Editing a minibinder against a bacterial oxidized purine nucleoside triphosphate hydrolase

The binder covers a surface of this bacterial hydrolase made largely of beta strands, with helices alongside. It has 73 residues and lays its own helices across the target's strands, while its C-terminal tail runs between two of them and pairs with both through backbone hydrogen bonds. All structures and binding effects described here are computed predictions, and none is a measurement.

Target sequence: MLLIEKKRGLGQGKVNGPGGRIEPGETAEQAAIRETQEEVGITPTGVEWAGELSFQFRDGYALHCAVYRASGWHGELIETDEAKPFWMGTGEIPYERMWADDSYWLPKLLAGEKFRGWFEFDGDRMEWSKMEKA

Starting binder sequence: MRLREALESGDPELRRLAYRLSDIVYRSPSAEEAFAEFFAYYESEGTGISEETARELFREYGRLFDDRRARLQ

Predicted starting complex, target first:
Amino acid sequence: MLLIEKKRGLGQGKVNGPGGRIEPGETAEQAAIRETQEEVGITPTGVEWAGELSFQFRDGYALHCAVYRASGWHGELIETDEAKPFWMGTGEIPYERMWADDSYWLPKLLAGEKFRGWFEFDGDRMEWSKMEKA
Amino acid sequence: MRLREALESGDPELRRLAYRLSDIVYRSPSAEEAFAEFFAYYESEGTGISEETARELFREYGRLFDDRRARLQ
Repeated sequence: MLLIEKKRGLGQGKVNGPGGRIEPGETAEQAAIRETQEEVGITPTGVEWAGELSFQFRDGYALHCAVYRASGWHGELIETDEAKPFWMGTGEIPYERMWADDSYWLPKLLAGEKFRGWFEFDGDRMEWSKMEKA
Repeated sequence: MRLREALESGDPELRRLAYRLSDIVYRSPSAEEAFAEFFAYYESEGTGISEETARELFREYGRLFDDRRARLQ
């Protein structure tokens, strides 16, 4: 599994997958591919929708995230100002370095199960979660 | 009203409304289109849920349009 150490922005200092905001005129899939290219230099292939996540923070901030899975890629990984990429075995995912929601949906993604998740956070502390099959 | 309260409500009409709103927000390109679709649904259902409650629910869930993201795993 490809992961990144986030160097800036939301989740700085944590481990994530590549991603970012959907730009005007883009589909969610196009944004996932573009952000991967920008952050770590590769073009993912065999991209399929895997699920969706909704987040509400105690300070009123909210975001929605579409999640995709890739079966392959082109190009070579690079480290950028935004991210340091690394490969990790699926049995060795460093959940303690990630947002708390990831342990709820990453196992489903790896099993090929589509999911919907809703989460409430106070800062980086998850206060509530709900998972359903999509 | 918070999404948690609606999604875990003991009132099945409120839960159904919250799940439908979630679907609409996911599919809609804008908050304006989501609002129109959600309230058309709300009016057609004839629920016992007050319009005030439906508006509060939309206000809370509509904030998801402020930050739309995509991730690759």

Edits are always to the binder. Each mutant is made from, and compared with, the parent sequence, meaning the best design so far.

Mutant 1. Binder L7, Y19 and Y61, on three different helices, all touch target W118. Y61 also hydrogen-bonds to it, and Y19 to target E132. After L7A, Y19A and Y61I, is the binder predicted to bind more or less avidly? Result: Far less avidly, it seems. No reliable bound arrangement emerges. Shrinking so many neighbours of W118 probably leaves its ring poorly covered, though no single edit can be blamed.

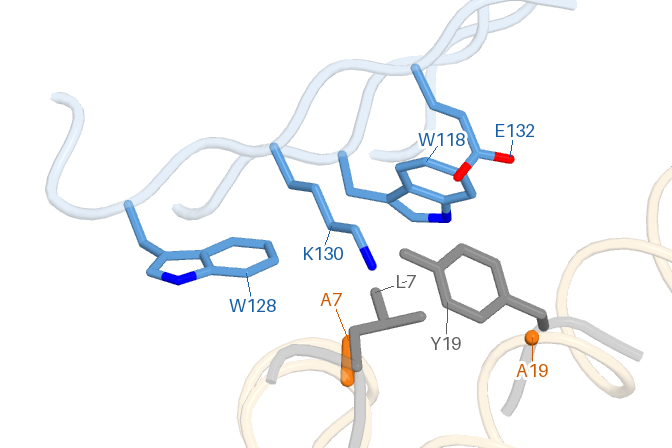
Y19A and L7A beside target W118, W128, K130 and E132, with old side chains in gray, new ones in orange and target residues in blue. Only one of the repeated predictions is pictured each time, with dashes for its possible hydrogen bonds; a bond that most other predictions lack is treated as absent in the text.

Mutant 2. Binder S22, in the second helix, hydrogen-bonds to target R116 and W118. Is S22W a predicted gain or loss for binding? Result: Seemingly a loss. The tryptophan lies against target G117, W118, K130 and E132, but the serine's hydrogen bonds go, and binder L7 and Y19 lose touch with W118. The bulky ring appears to displace useful neighbours.

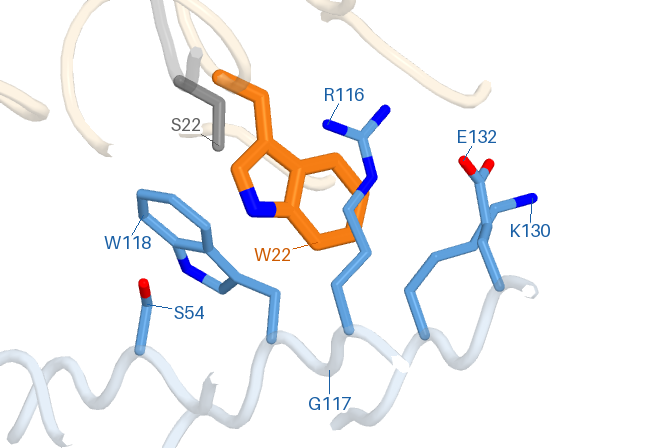
S22W with target R116, G117, W118, K130 and E132.

Mutant 3. Binder E8 hydrogen-bonds to target W128, and E60 only grazes target Q56. In the tail, L72 nestles among target T36, P44, V47, Y68 and A70. Is predicted binding lower or higher after E8K, E60L and L72A? Result: Much lower, and the binder cannot be placed with confidence. Emptying the largely hydrophobic pocket around L72 is a plausible cause, but the charge reversal at position 8 or the edit at 60 may contribute.

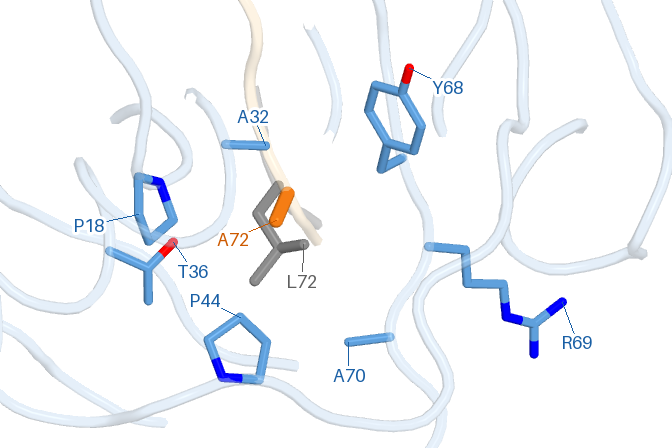
L72A with target P18, A32, T36, P44, Y68 and A70.

Mutant 4. Binder D23 forms a salt bridge with target R116, and R63 hydrogen-bonds to the backbone of target G60. Binder R68 rests against target H64 and pairs its backbone with target I22. State whether D23Y, R63T and R68N together are expected to be favourable or unfavourable for binding. Result: Strongly unfavourable. The model finds no dependable complex. Three charged side chains at separate sites go at once, so their effects cannot be separated.

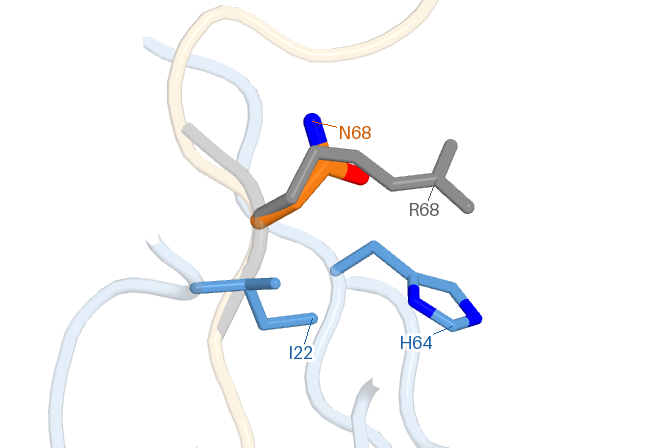
R68N with target I22 and H64.

Mutant 5. Binder Y19, in the second helix, touches target W118 and hydrogen-bonds to target E132. Does Y19E improve or worsen modelled binding? Result: It worsens it. The glutamate keeps neither interaction and puts a negative charge near E132, while binder S22 loses its hydrogen bond to W118. Both repulsion and the missing aromatic ring could account for this.

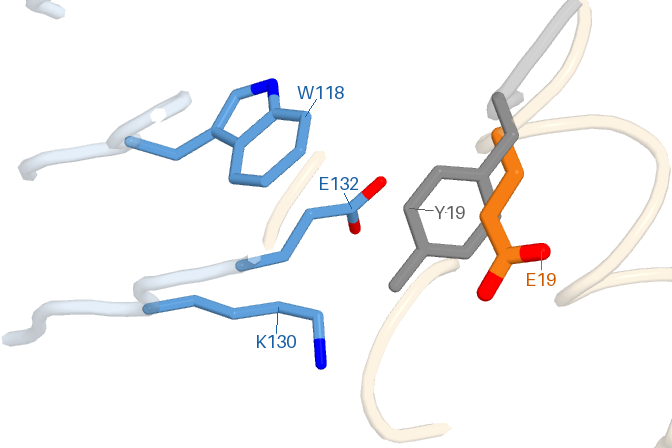
Y19E with target W118, K130 and E132.

Mutant 6. Binder D23 pairs with target R116. Just before the tail, binder D67 forms a salt bridge with target R21 and a hydrogen bond with target Y61. Binder A70 faces target I22, A28, A31 and A32. After D23I, D67G and A70G, is binding predicted to be more or less avid? Result: Far less avid, with no trustworthy placement of the binder. Both salt bridges lose their acid, and the glycines may make the tail too flexible to settle readily into a strand.

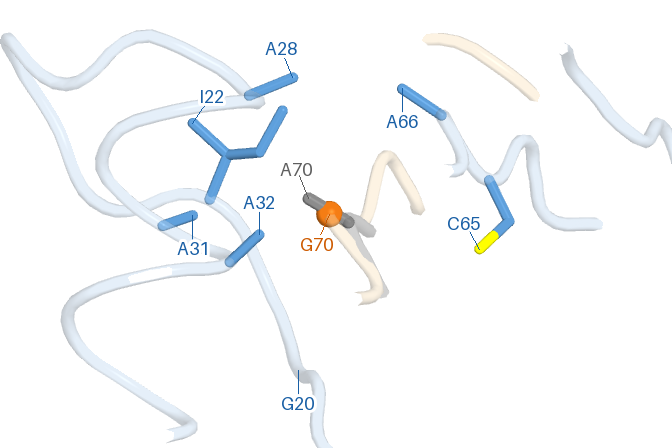
A70G with target G20, I22, A28, A31 and A32.

Mutant 7. Binder Y26, in the second helix, hydrogen-bonds to target W49 and touches target E52 and H64. Would you expect Y26F to be a gain or a loss for binding? Result: A predicted gain, and this mutant becomes the parent sequence. The ring leaves W49, keeps E52 and H64, and now also meets target S54, R116 and W118. Elsewhere, binder Y61 reaches target Q56 and binder R68 hydrogen-bonds to H64. Without its hydroxyl, the ring is probably free to take a snugger position.

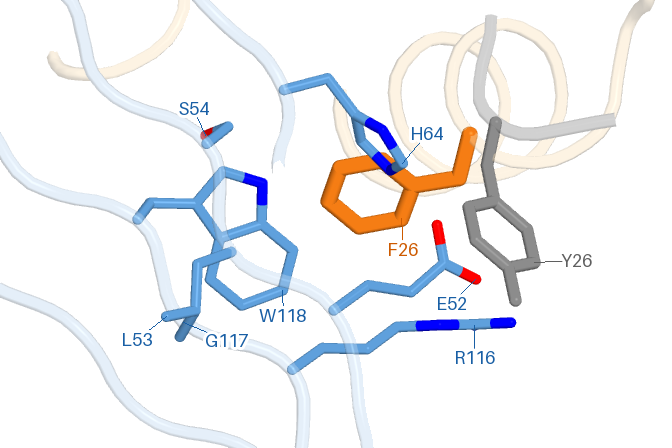
Y26F with target E52, S54, H64, R116 and W118.

Mutant 8. Binder R4, in the first helix, lies against target E120 and W128 and forms a salt bridge with E120. Is computed binding lower or higher after R4H? Result: Neither; it is essentially the same, and the parent sequence stays. Histidine touches both residues and hydrogen-bonds to E120. A polar partner for that glutamate seems sufficient, even without a full positive charge.

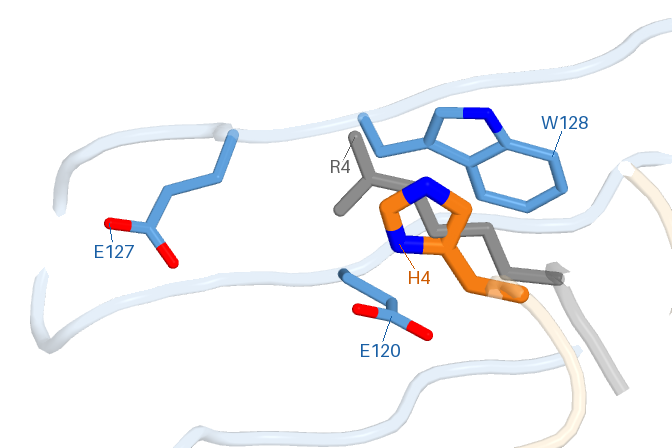
R4H with target E120, E127 and W128.

Mutant 9. Binder Y19 offers its ring and hydroxyl to the target strand that carries E132. State whether Y19T is predicted to be favourable or unfavourable for binding. Result: Unfavourable. Threonine makes no lasting contact with the target, binder L7 slips off target W118, and binder S22 loses its hydrogen bond there. Since an uncharged replacement also suffers, repulsion need not be the whole explanation for Y19E. The reach and flat face of tyrosine probably matter.

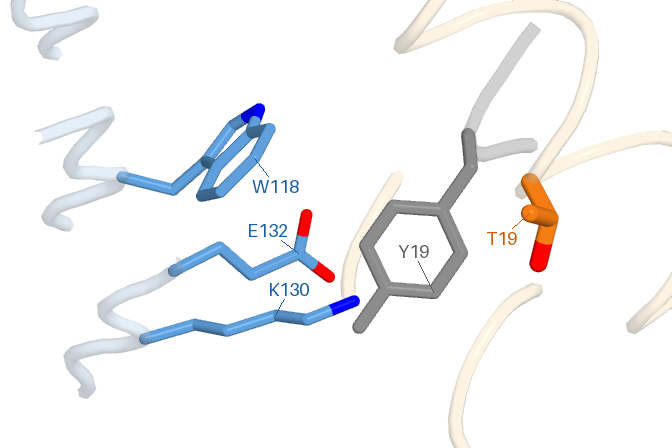
Y19T with target W118, K130 and E132.

Mutant 10. Binder R63, in the fourth helix, hydrogen-bonds to the backbone of target G60. Does R63L improve or worsen predicted binding? Result: It worsens it greatly, leaving no convincing bound structure. Leucine is shorter and its side chain cannot donate a hydrogen bond. Arginine may anchor the helix near the start of the tail, although so sparse a contact hardly explains the size of the effect.

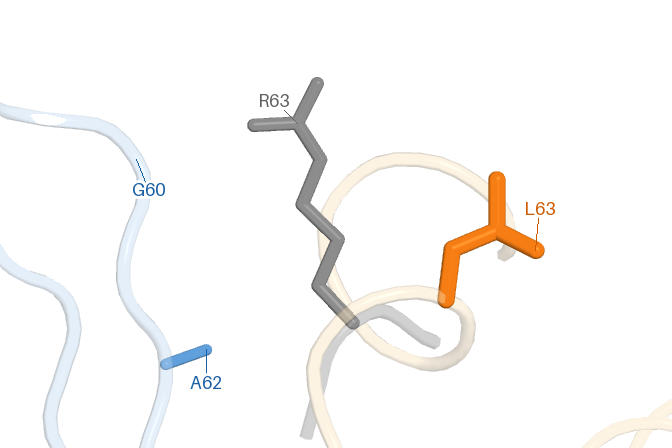
R63L with target G60 and A62.

Mutant 11. Binder R68, at the start of the tail strand, pairs with the backbone of target I22 and, in this parent sequence, hydrogen-bonds to target H64. After R68F, does the modelled binder bind more or less avidly? Result: Far less avidly, it seems. Phenylalanine keeps the backbone pairing and touches I22 and H64, but the hydrogen bond to H64 goes. Binder Y61 also loses its hydrogen bonds to target S54 and W118 and its contact with Q56. The arginine may help hold the neighbouring helix in position.

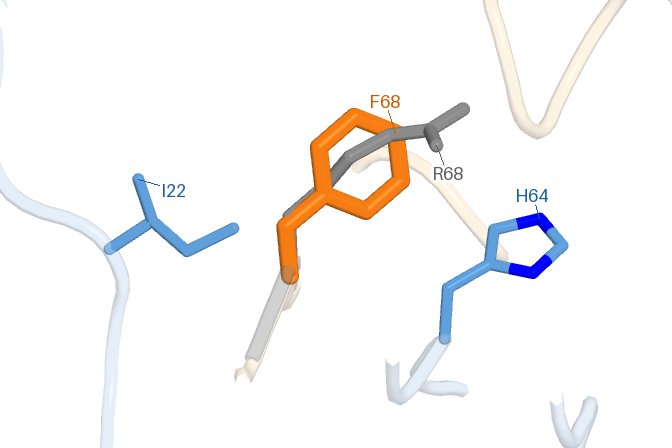
R68F with target I22 and H64.

Mutant 12. Binder R4 forms a salt bridge with target E120, and R68 bonds to target H64. Binder R71, in the tail, lies against target C65 and W105 and forms a salt bridge with D102. Are R4D, R68K and R71K together a predicted gain or loss? Result: Seemingly a large loss. D4 sets like charge beside E120, K68 lets go of H64, and K71 trades D102 for a hydrogen bond to target N16. Binder Y61 again loses its hydrogen bonds. Lysine keeps the charge but lacks arginine's broad, flat tip, which may matter, though none of these edits is isolated.

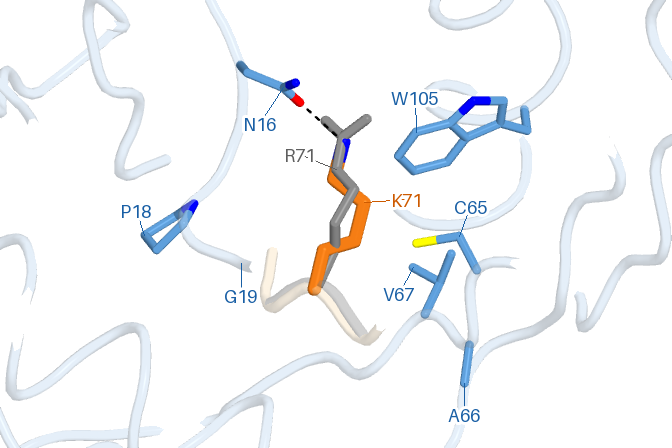
R71K with target N16, C65, A66, V67 and W105.

Mutant 13. Binder R2 forms a salt bridge with target E120, L7 touches target W118 and K130, and binder A70 faces target I22, A28 and A32. Is predicted binding lower or higher after R2T, L7F and A70V? Result: Higher, and all three edits join Y26F in the new parent sequence. F7 adds target W128 to its contacts, V70 adds target A31, and T2 only brushes E120. Fuller hydrophobic packing is a likely reason, but the credit belongs to the set. The gain comes despite losing both the R2 salt bridge and the hydrogen bond from binder R68 to target H64, so neither appears essential.

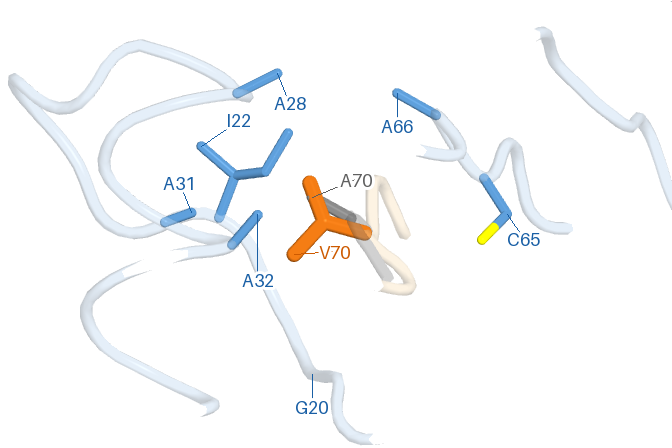
A70V with target G20, I22, A28, A31 and A32.

Mutant 14. Binder L64, in the fourth helix, sits against target S54, A62, L63 and H64, and binder R68 also touches H64. The terminal Q73 meets target M1, W105, L106 and L109. State whether L64M, R68Q and Q73N are expected to be favourable or unfavourable for binding. Result: Strongly unfavourable. M64 keeps its neighbours and adds target Q56, but Q68 leaves H64. N73 hydrogen-bonds to the backbone of target L2 while giving up M1 and W105. The shorter tail side chains may cover too little surface, although the methionine could share the blame.

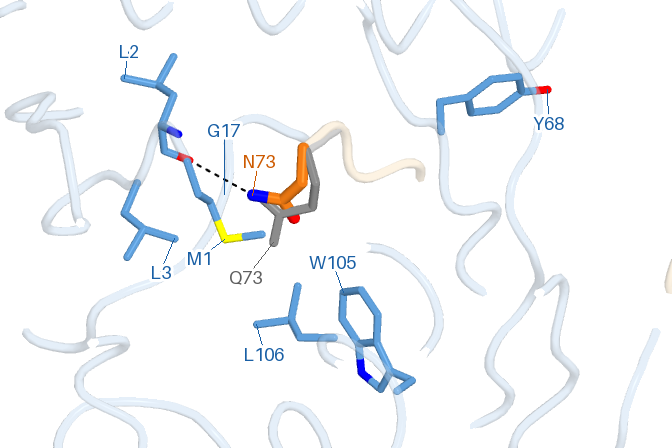
Q73N with target M1, L2, L3, Y68, W105 and L106.

Mutant 15. Binder P29, in a loop, has no lasting target contact, E60 skims target Q56, and L64 fits against target S54, A62, L63 and H64. Do P29D, E60A and L64F improve or worsen computed binding? Result: They worsen it greatly. D29 and A60 remain peripheral, while F64 gains target F55 and loses H64. Binder S22 and F26 lose packing against target W118 and S54, respectively. The larger ring may shift the helices, though removing a proline could also affect the binder's fold.

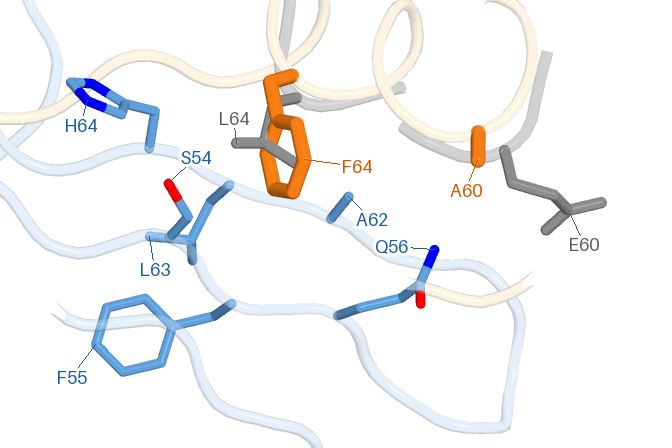
L64F and E60A with target S54, F55, Q56, A62, L63 and H64.

Mutant 16. Binder E8 hydrogen-bonds to target W128, and R68 touches target H64. Binder R69 lies along target L10, G20 and R21, close to the like charge of R21. After E8L, R68W and R69F, is the binder predicted to bind more or less avidly? Result: Far less avidly, and no credible complex forms in the model. Any relief of repulsion is apparently outweighed. Adjacent aromatic rings may fit poorly where the tail enters the sheet, and the polar group at position 8 is gone too.

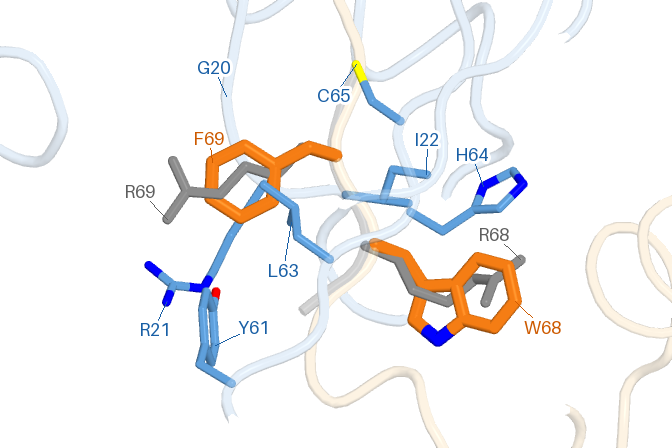
R69F and R68W with target G20, R21, I22, L63 and H64.

Mutant 17. Binder Y19 now hydrogen-bonds to target K130 and E132, F26 sits among target E52, S54, H64, R116 and W118, and binder R69 runs beside target L10 and R21. Are Y19N, F26K and R69N a predicted gain or loss for binding? Result: Seemingly a large loss. N19 scarcely reaches E132. K26 touches target W49 and E52 but brings like charge near R116. N69 keeps its backbone pairing and exchanges L10 for target L63. Losing both aromatic rings is a plausible cause, in line with the earlier edits at position 19.

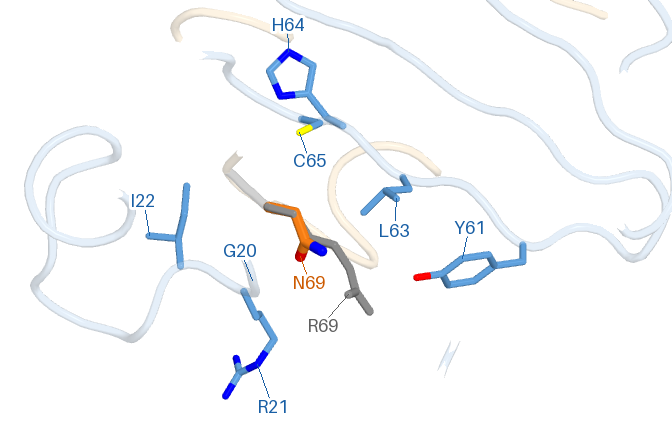
R69N with target G20, R21, I22, L63 and H64.

Mutant 18. Binder L64 rests on target S54, A62, L63 and H64. Is modelled binding lower or higher after L64F alone? Result: Much lower. Phenylalanine keeps those neighbours and adds target F55, yet binder R4 loses its salt bridge to target E120, S22 its packing against W118, and F26 its contact with R116. The ring probably wedges the helices out of position. This edit is enough for a loss like that of mutant 15, and shows that a residue can touch more of the target while the interface as a whole suffers.

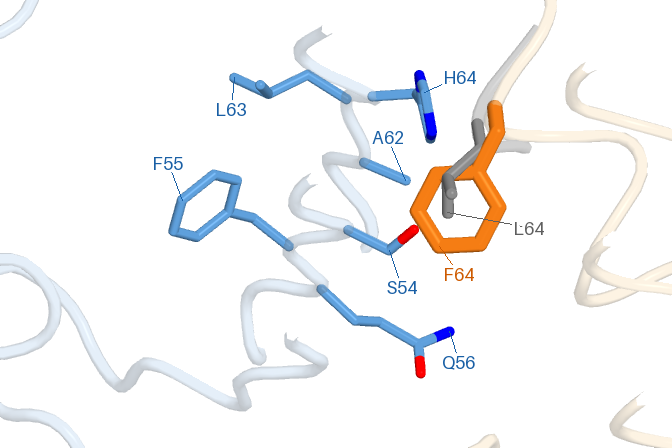
L64F with target S54, F55, Q56, A62, L63 and H64.

Mutant 19. Binder F26 fills the site between target E52, H64, R116 and W118, R63 bonds to the backbone of target G60, and R68 touches target H64. State whether F26A, R63A and R68M are predicted to be favourable or unfavourable for binding. Result: Strongly unfavourable. M68 retains the arginine's contacts, but both alanines are left with only glancing ones, and binder Y61 comes away from target Q56 and W118. The vacated ring site and the missing bond to G60 are both reasonable suspects.

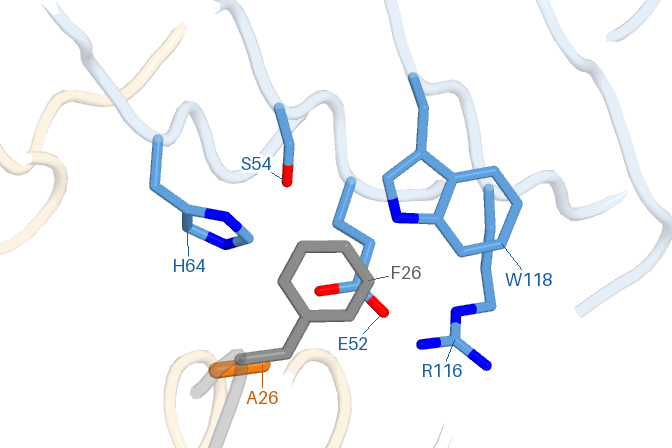
F26A with target E52, S54, H64, R116 and W118.

The best design overall is mutant 13, carrying R2T, L7F, Y26F and A70V. It is predicted to bind far better than the starting binder, through a confidently modelled interface.

Final binder sequence: MTLREAFESGDPELRRLAYRLSDIVFRSPSAEEAFAEFFAYYESEGTGISEETARELFREYGRLFDDRRVRLQ

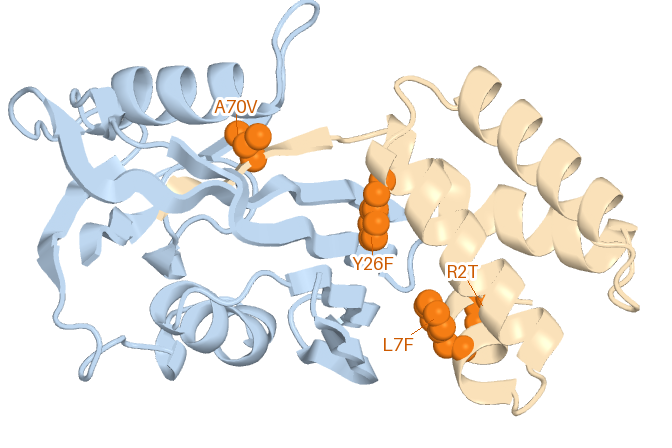
The whole final complex, with the target in pale blue, the binder in pale orange and side chains that differ from the start as orange spheres.

On this target, the predictions favor a binder that surrounds target W118 and the neighbouring strands with well-fitted rings. That means phenylalanine rather than tyrosine at binder position 26, tyrosine at 19 to reach target K130 and E132, and a small residue such as serine at 22. Phenylalanine at 7 is supported as part of a combined edit. Binder Y61 hydrogen-bonds to target S54 and W118, and its loss of contacts accompanies several large predicted declines. Nearby, the predictions favor arginine at 63 and leucine at 64, while position 4 accepts arginine or histidine opposite target E120.

The tail supplies the other main part of the interface by pairing with the target's strands. The favored design has arginine at binder position 68, valine at 70 against target I22 and the adjacent helix, and leucine at 72 in its hydrophobic pocket. It also keeps binder R69 and Q73, along with the salt bridges from binder D23, D67 and R71 to target R116, R21 and D102, respectively. Of these residues, only R68 is tested by a single edit, so the case for the others is less certain.

The predictions argue against tryptophan at 22, phenylalanine at 64 or 68, leucine at 63, and short or acidic residues at 19. Added bulk appears to suit this surface only where it leaves the neighbouring contacts in place.